# A minibinder for a DUF3347 domain-containing protein

The target is a DUF3347 domain-containing protein from Acidobacteriota.

Target sequence: MTSFRFTTIVAAFVLSAMSLPAAQEGTTAAQAFEHYEAVRTALAGDTLKEVDTHAKALTPLAEELAGPAARKAGEQLASAKDIEAARLQFGTLSEALVPKFMEADLPGVKGFMCEMKKKPWVQQGEKVENPYYGKSMATCGTPMKAAK

Starting binder sequence: MKEYYAKMVLQVGDKTYTLEIKTEDKKFFLKLLKEILEFYEEKLKEHGGDVRLREFVMEEKEVQ

Predicted complex (target, then binder):
């Protein structure tokens, strides 16, 4: 008595989490950019006003986009005691986040390089307002091409 | 009170760099002026004859 071979493989549909890494990352990038842009604007205006609040909100989003180094920079930005320290951490955070913001292709968001500090940033619109130097060198920034 | 201003425009091949300083702090102005001059020197070392100084101006103004 030999059993018959059956050749029927019922394909179980595993609904993969076609979790939408790109779509979820795009939503996270838009949320992160709102807080990032608030910080950039404050630093470009030579103030720490609300930087801690926005940096705290940004930090978990930064980790989701760019990992634990971005989280650490966000935490240090949120706790910065002076604007020089804040600009340092914003630069570190920007090195991690700018590629993600550029990849997300958010409407009206433009990338720039501070050639003197060798640090990138993104901002809403094309009117250059440099966060690393603030008002003393506000117009210093070179447009960046979209990141790959 | 005085306001210190400088503007340097460098052309390096197809790229143009505009470096502007505007501050009321003389010591900080001198620090930033040194930085933009060092940037110019760096471009000269990197690119040689492709570097053209298009504009370099400096001003002091009395402000209220």
């Amino acid at each position: 008595m030999t059993s018959f071979r059956f050749t029927t493989i019922v394909a179980a549909f595993v609904l993969s989490a076609m979790s939408l890494p790109a779509a979820q990352e795009g939503t996270t990038a838009a949320q992160a950019f709102e807080h990032y842009e608030a910080v950039r604007t404050a630093l470009a205006g030579d103030t720490l006003k609300e930087v801690d609040t926005h940096a705290k909100a940004l930090t978990p989003l930064a980790e989701e986009l760019a990992g634990p180094a971005a989280r650490k920079a966000g935490e240090q930005l949120a706790s910065a005691k002076d604007i020089e320290a804040a600009r340092l951490q914003f630069g570190t955070l920007s090195e991690a986040l700018v590629p993600k913001f550029m990849e997300a292709d958010l409407p009206g968001v433009k990338g720039f390089m501070c050639e003197m500090k060798k640090k990138p940033w993104v901002q809403q619109g094309e009117k250059v307002e440099n966060p690393y130097y603030g008002k003393s060198m506000a117009t210093c920034g070179t447009p960046m091409k979209a990141a790959k | 009170m005085k306001e210190y201003y400088a503007k340097m425009v460098l052309q390096v091949g197809d790229k143009t760099y505009t470096l502007e300083i505007k501050t009321e702090d003389k010591k900080f102005f001198l620090k930033l002026l040194k930085e933009i001059l060092e940037f110019y020197e760096e471009k000269l070392k990197e690119h040689g004859g492709d570097v053209r100084l298009r504009e370099f101006v400096m001003e002091e103004k009395e402000v209220q």

All structures and binding effects described here come from computation, not from measurement.

## The second strand and the helix near the target's Tyr133

The first design makes the substitution L19Q in the binder's second strand, where Leu19 rests against the target's Met116. Predicted affinity is essentially unchanged, and the starting sequence remains the template for further designs. Gln19 still meets Met116, so a polar side chain of similar size can apparently supply this contact.

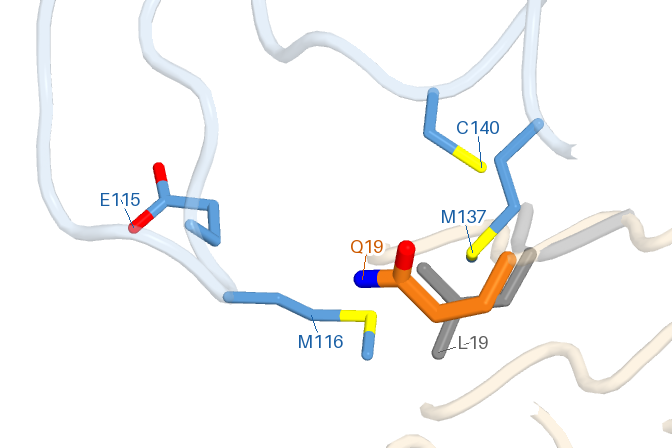
L19Q beside the target's Glu115, Met116, Met137 and Cys140, with the old side chain in gray, the new one in orange and target residues in blue. The close-ups each come from a single predicted structure, whose polar contacts are dashed; the text counts only contacts that most of the models share.

Y17W and E35W come together. The binder's Tyr17, in the same strand, lies against the target's Glu115, while Glu35, in the binder's helix, hydrogen-bonds to the target's Tyr133. The pair is predicted to destabilize the complex severely. No reliable binding arrangement emerges. Either large indole ring could crowd the interface, but their effects cannot be separated.

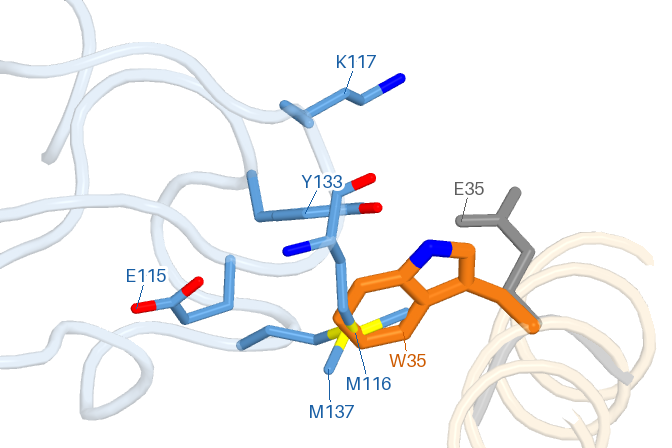
E35W, overlaid on the template's pose, with the target's Glu115, Met116, Lys117, Tyr133 and Met137.

E20N replaces a strand glutamate that hydrogen-bonds to the target's Thr139. This design is predicted to bind more weakly. Asn20 only grazes the target's Ser136, Met137, Thr139 and Cys140. Shorter and uncharged, it probably cannot reproduce the reach and hydrogen-bond strength of the glutamate.

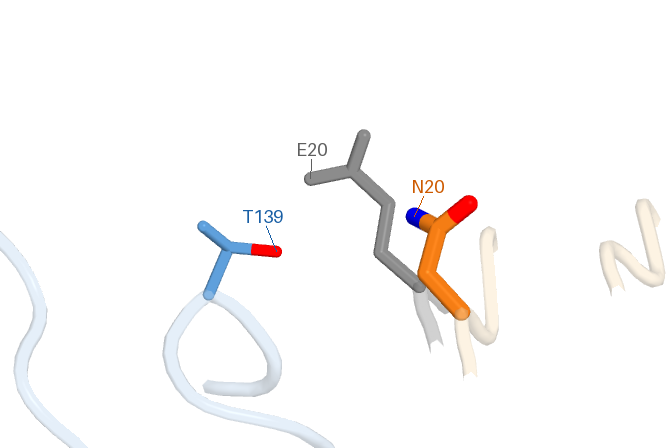
E20N with the target's Thr139.

K15R changes a strand lysine that makes only glancing contact with the target's Glu115 and Thr142. Predicted binding holds level, and the lysine stays. Arg15 does form a salt bridge with Glu115, but the ion pair may do little more than repay the cost of removing water from the charges.

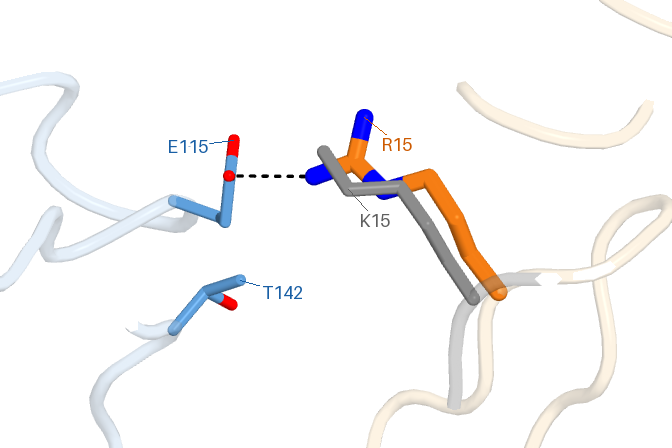
K15R with the target's Glu115 and Thr142.

The next design combines T23G and E35D. The binder's Thr23 brushes the target's Ser136 from the end of the strand, and Glu35 is the helix's hydrogen-bond partner for the target's Tyr133. Predicted affinity is far lower. The binder's placement becomes uncertain. Aspartate may be too short to reach Tyr133, and glycine may loosen the strand; either could be responsible.

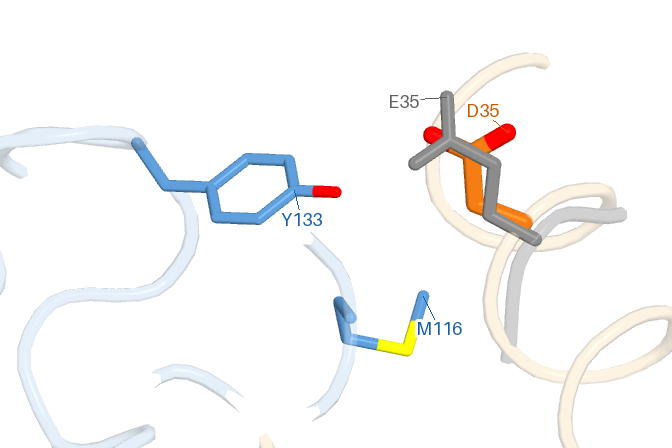
E35D with the target's Met116 and Tyr133.

E35Y, made alone, puts an aromatic ring in place of the glutamate bonded to the target's Tyr133. It yields a much poorer predicted binder. Again no dependable pose is found, so a change at position 35 is enough to upset the modelled complex. Tyrosine can form hydrogen bonds, but its rigid ring probably cannot put the hydroxyl where the carboxylate was.

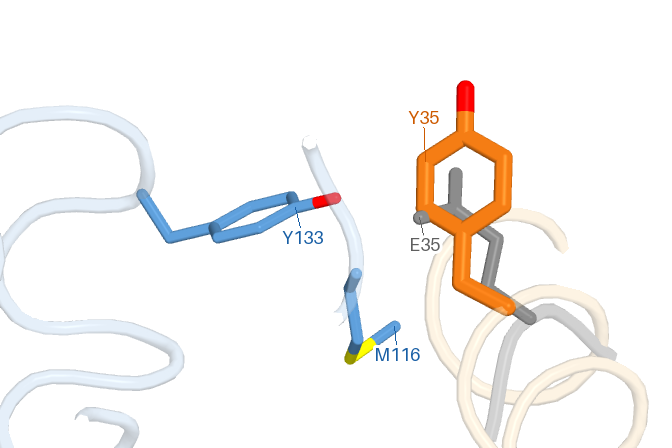
E35Y with the target's Met116 and Tyr133.

Further along the helix, E42L removes the glutamate that forms a salt bridge with the target's Lys118. The substitution is predicted neither to strengthen nor to weaken binding, and it is not kept. Leu42 has no lasting contact with the target, which suggests that the ion pair contributes little.

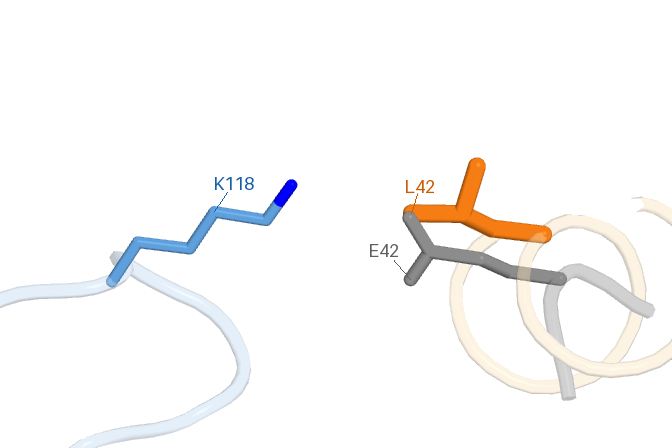
E42L with the target's Lys118.

E35L offers the target's Tyr133 a medium-sized hydrocarbon in place of its glutamate partner. The change is predicted to weaken binding, though less drastically than E35Y. Leu35 only skims the target's Met116 and Tyr133, and the binder's Glu42 loses its salt bridge to the target's Lys118. Since that bridge appears dispensable, the missing hydrogen bond is the likelier cause. Taken together, the variants suggest that position 35 needs both the length and the carboxylate of glutamate.

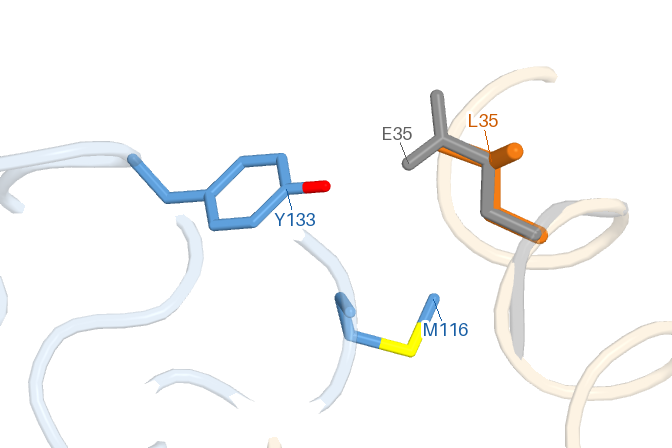
E35L with the target's Met116 and Tyr133.

## Around the target's Glu115 and away from the interface

Y17L trims the aromatic strand residue that lies against the target's Glu115. This design is predicted to bind more tightly and becomes the template. Leu17 keeps the contact, and the binder's Lys15 now forms a salt bridge with Glu115. The smaller side chain may let this region settle into a closer fit. The bridge is unlikely to be the whole explanation, because K15R forms a similar one without predicted benefit.

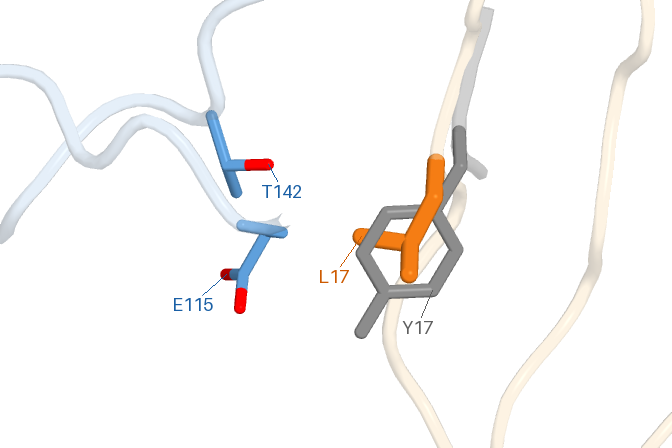
Y17L with the target's Glu115 and Thr142.

V63I enlarges a residue in the binder's third strand that has no sustained contact with the target. Predicted affinity stays about where it was, so the template keeps valine. Ile63 is likewise out of contact, leaving its extra carbon nothing on the target to engage.

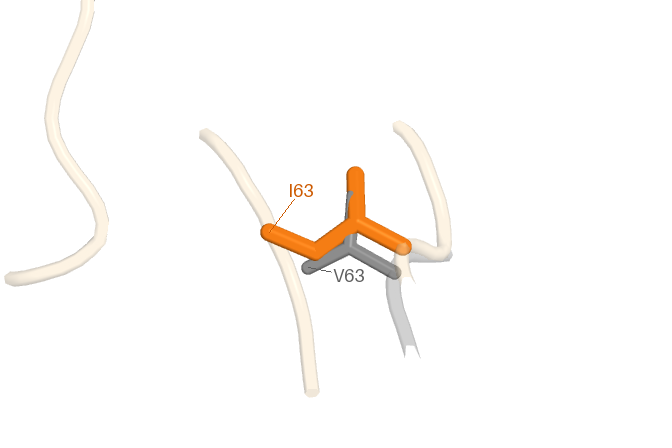
V63I, with no target residue near enough to be drawn.

D14E lengthens an acidic residue in a binder loop, also without a regular partner on the target. The result is an equally good predicted binder and is not adopted. Glu14 preserves the charge and finds no partner either, which probably explains the lack of effect.

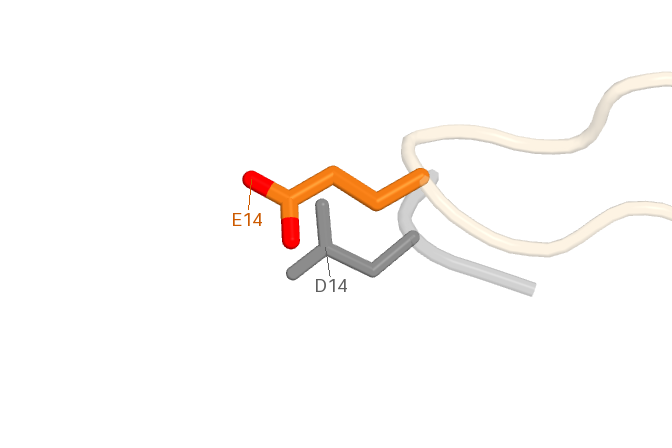
D14E, with no target residue close enough to show.

## The helix facing the target's Met116 and Ser136

F39I replaces a helix phenylalanine that lies across the target's Glu115 and Met116. It is predicted to destabilize the complex. Ile39 retains only Met116, and the surroundings rearrange: the binder's Glu35 now touches Met116, and its Lys43 takes over from Lys15 as the salt-bridge partner of Glu115. These contacts apparently fail to compensate for a broad ring that covers both target residues.

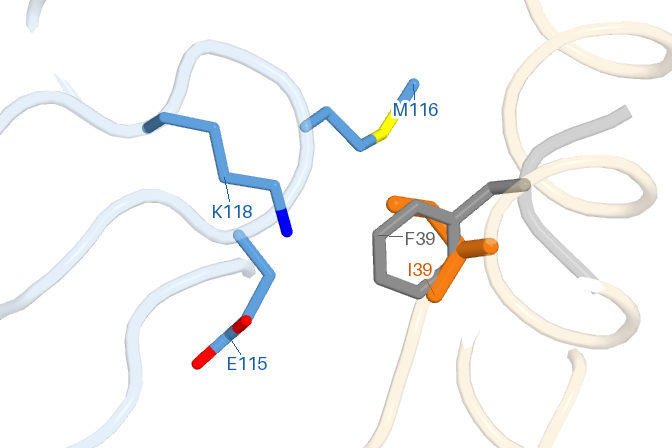
F39I with the target's Glu115, Met116 and Lys118.

I36V and D50K are made together. The binder's Ile36 presses against the target's Met116 from the helix, whereas Asp50 sits in a loop with no persistent target contact. Predicted affinity is higher, and both substitutions enter the template. Val36 still touches Met116, and Lys50 remains out of contact. A slightly smaller side chain might ease the packing, or the charge reversal might act indirectly, but the contacts do not explain the gain and neither change can take the credit alone.

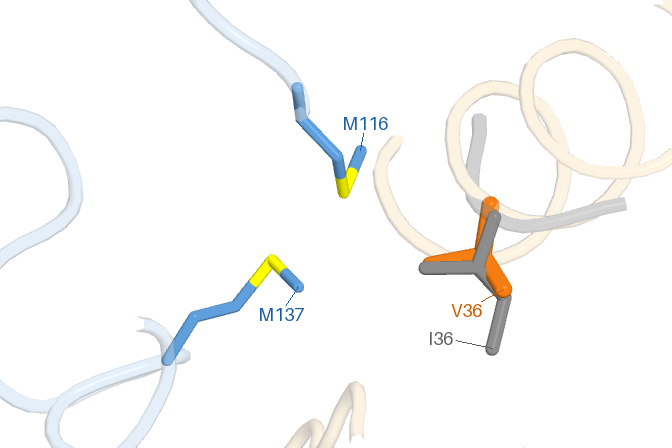
I36V with the target's Met116 and Met137.

F28N exchanges a helix phenylalanine, which leans against the target's Ser136, for a small amide. The substitution is predicted to strengthen binding and is carried into the template. Asn28 hydrogen-bonds to Ser136. A small polar target residue is probably better served by a hydrogen-bond partner than by a large nonpolar ring.

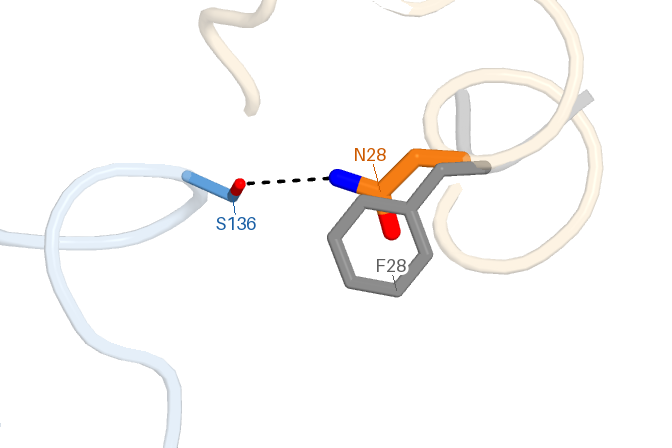
F28N with the target's Ser136.

## The periphery and the contact with the target's Met137

E24N, in a binder loop, is paired with M58V, in the third strand; neither original residue keeps up a contact with the target. The pair is predicted to leave the stability of the complex much as it is, and the template stands. Asn24 and Val58 also stay clear of the target, so this loss of charge and bulk probably goes unfelt at the interface.

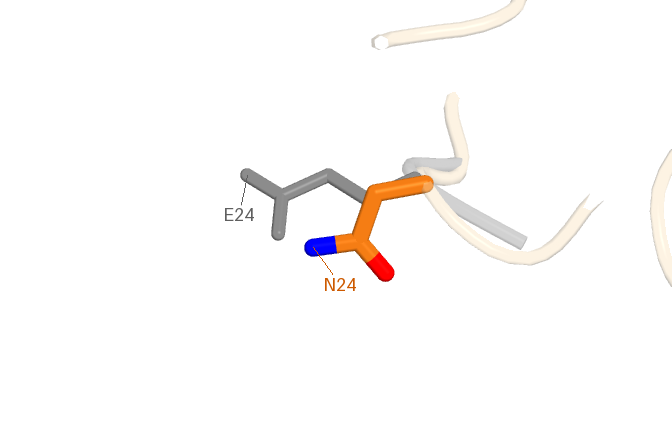
E24N, with no target residue near enough to appear.

T18I makes a second-strand residue more hydrophobic at a spot where threonine just brushes the target's Cys140. The design is predicted to bind about as tightly as the template and is set aside. Ile18 has the same marginal contact, presumably too slight to bury much of the added nonpolar surface.

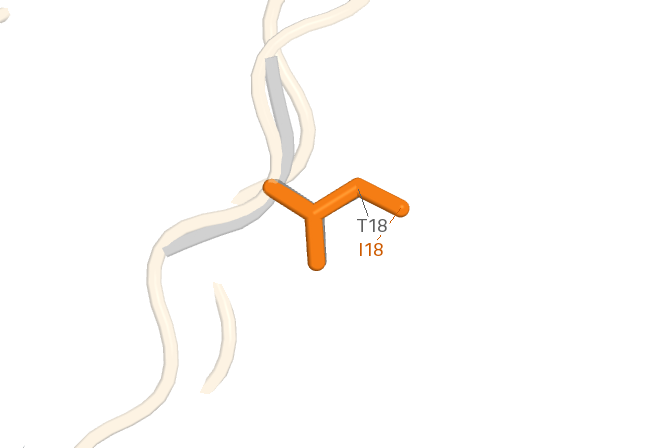
T18I, with no target residue close enough to be drawn.

Another design couples T16I with T18I. The binder's Thr16, in the same strand, has no stable target contact, while Thr18 grazes the target's Cys140. Predicted affinity again shows no real change, and both threonines stay. Ile16 gains no contact and Ile18 remains at the fringe. Strand side chains alternate in direction, so these two probably point away from the face bearing the binder's Leu17 and Leu19.

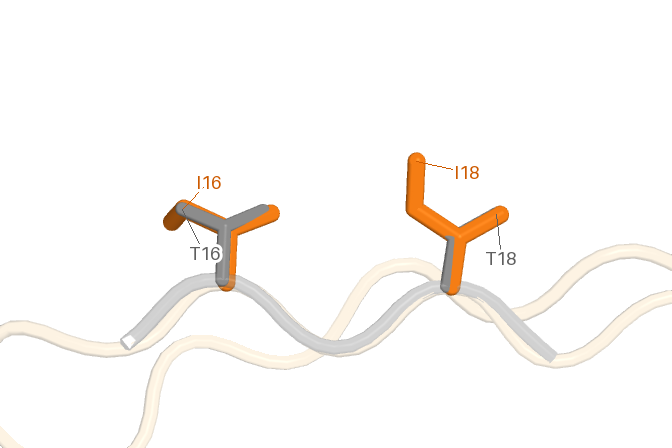
T18I in the design that also carries T16I, with no target residue in range.

L32V shortens a helix leucine that nestles against the target's Tyr133 and Met137. This design is predicted to bind far more weakly and is dropped. Val32 still touches both, and the binder's Leu19 and Val36 now also meet Met137, but its Asn28 loses the hydrogen bond to the target's Ser136. The interface probably shifts to fill the space leucine leaves, sacrificing that bond. Valine's lower preference for helices may add to the cost.

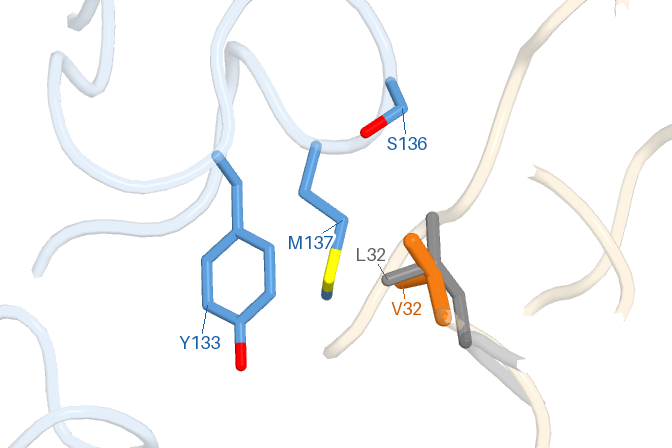
L32V with the target's Tyr133, Ser136 and Met137.

## What the target wants from a binder

The best design carries Y17L, F28N, I36V and D50K, and is predicted to bind far more tightly than the starting binder, with a confidently modelled interface.

Final binder sequence: MKEYYAKMVLQVGDKTLTLEIKTEDKKNFLKLLKEVLEFYEEKLKEHGGKVRLREFVMEEKEVQ

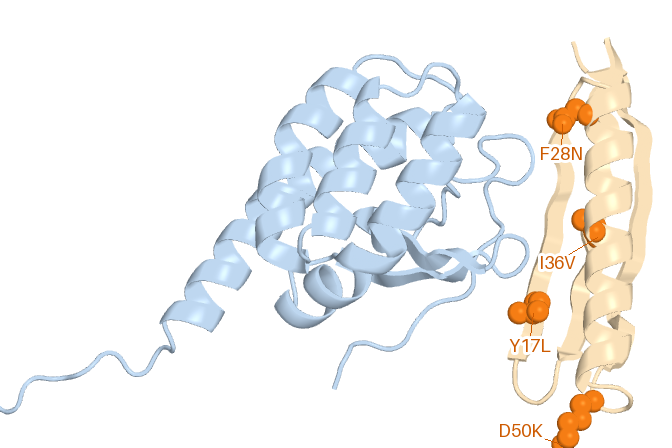
The final complex, with the target in pale blue, the binder in pale orange and side chains that differ from the start as orange spheres.

The predictions favor a strand and a helix that together cover the target's Met116, Tyr133 and Met137 with nonpolar side chains of the proper size. On the binder's helix, that means leucine at 32 against Tyr133 and Met137, and phenylalanine at 39 across Glu115 and Met116. Valine at 36 also suits Met116, although it is tested only together with Lys50. On the strand, leucine is preferred to tyrosine at 17, and position 19 accepts leucine or glutamine. The binder's Ile21 contacts the target's Met137, and its Lys22 makes a backbone-to-backbone hydrogen bond with the target's Ser136, but neither is varied.

The predictions also favor well-placed hydrogen bonds from the binder: Glu35 to the target's Tyr133, Glu20 to its Thr139 and Asn28 to its Ser136. The salt bridges from binder positions 15 and 42 appear to matter less, and extra hydrophobicity at 16 and 18 brings no predicted gain. The changes to avoid are replacing Glu35, especially with an aromatic residue, shortening Glu20 to asparagine, and putting smaller, β-branched side chains in place of Leu32 or Phe39.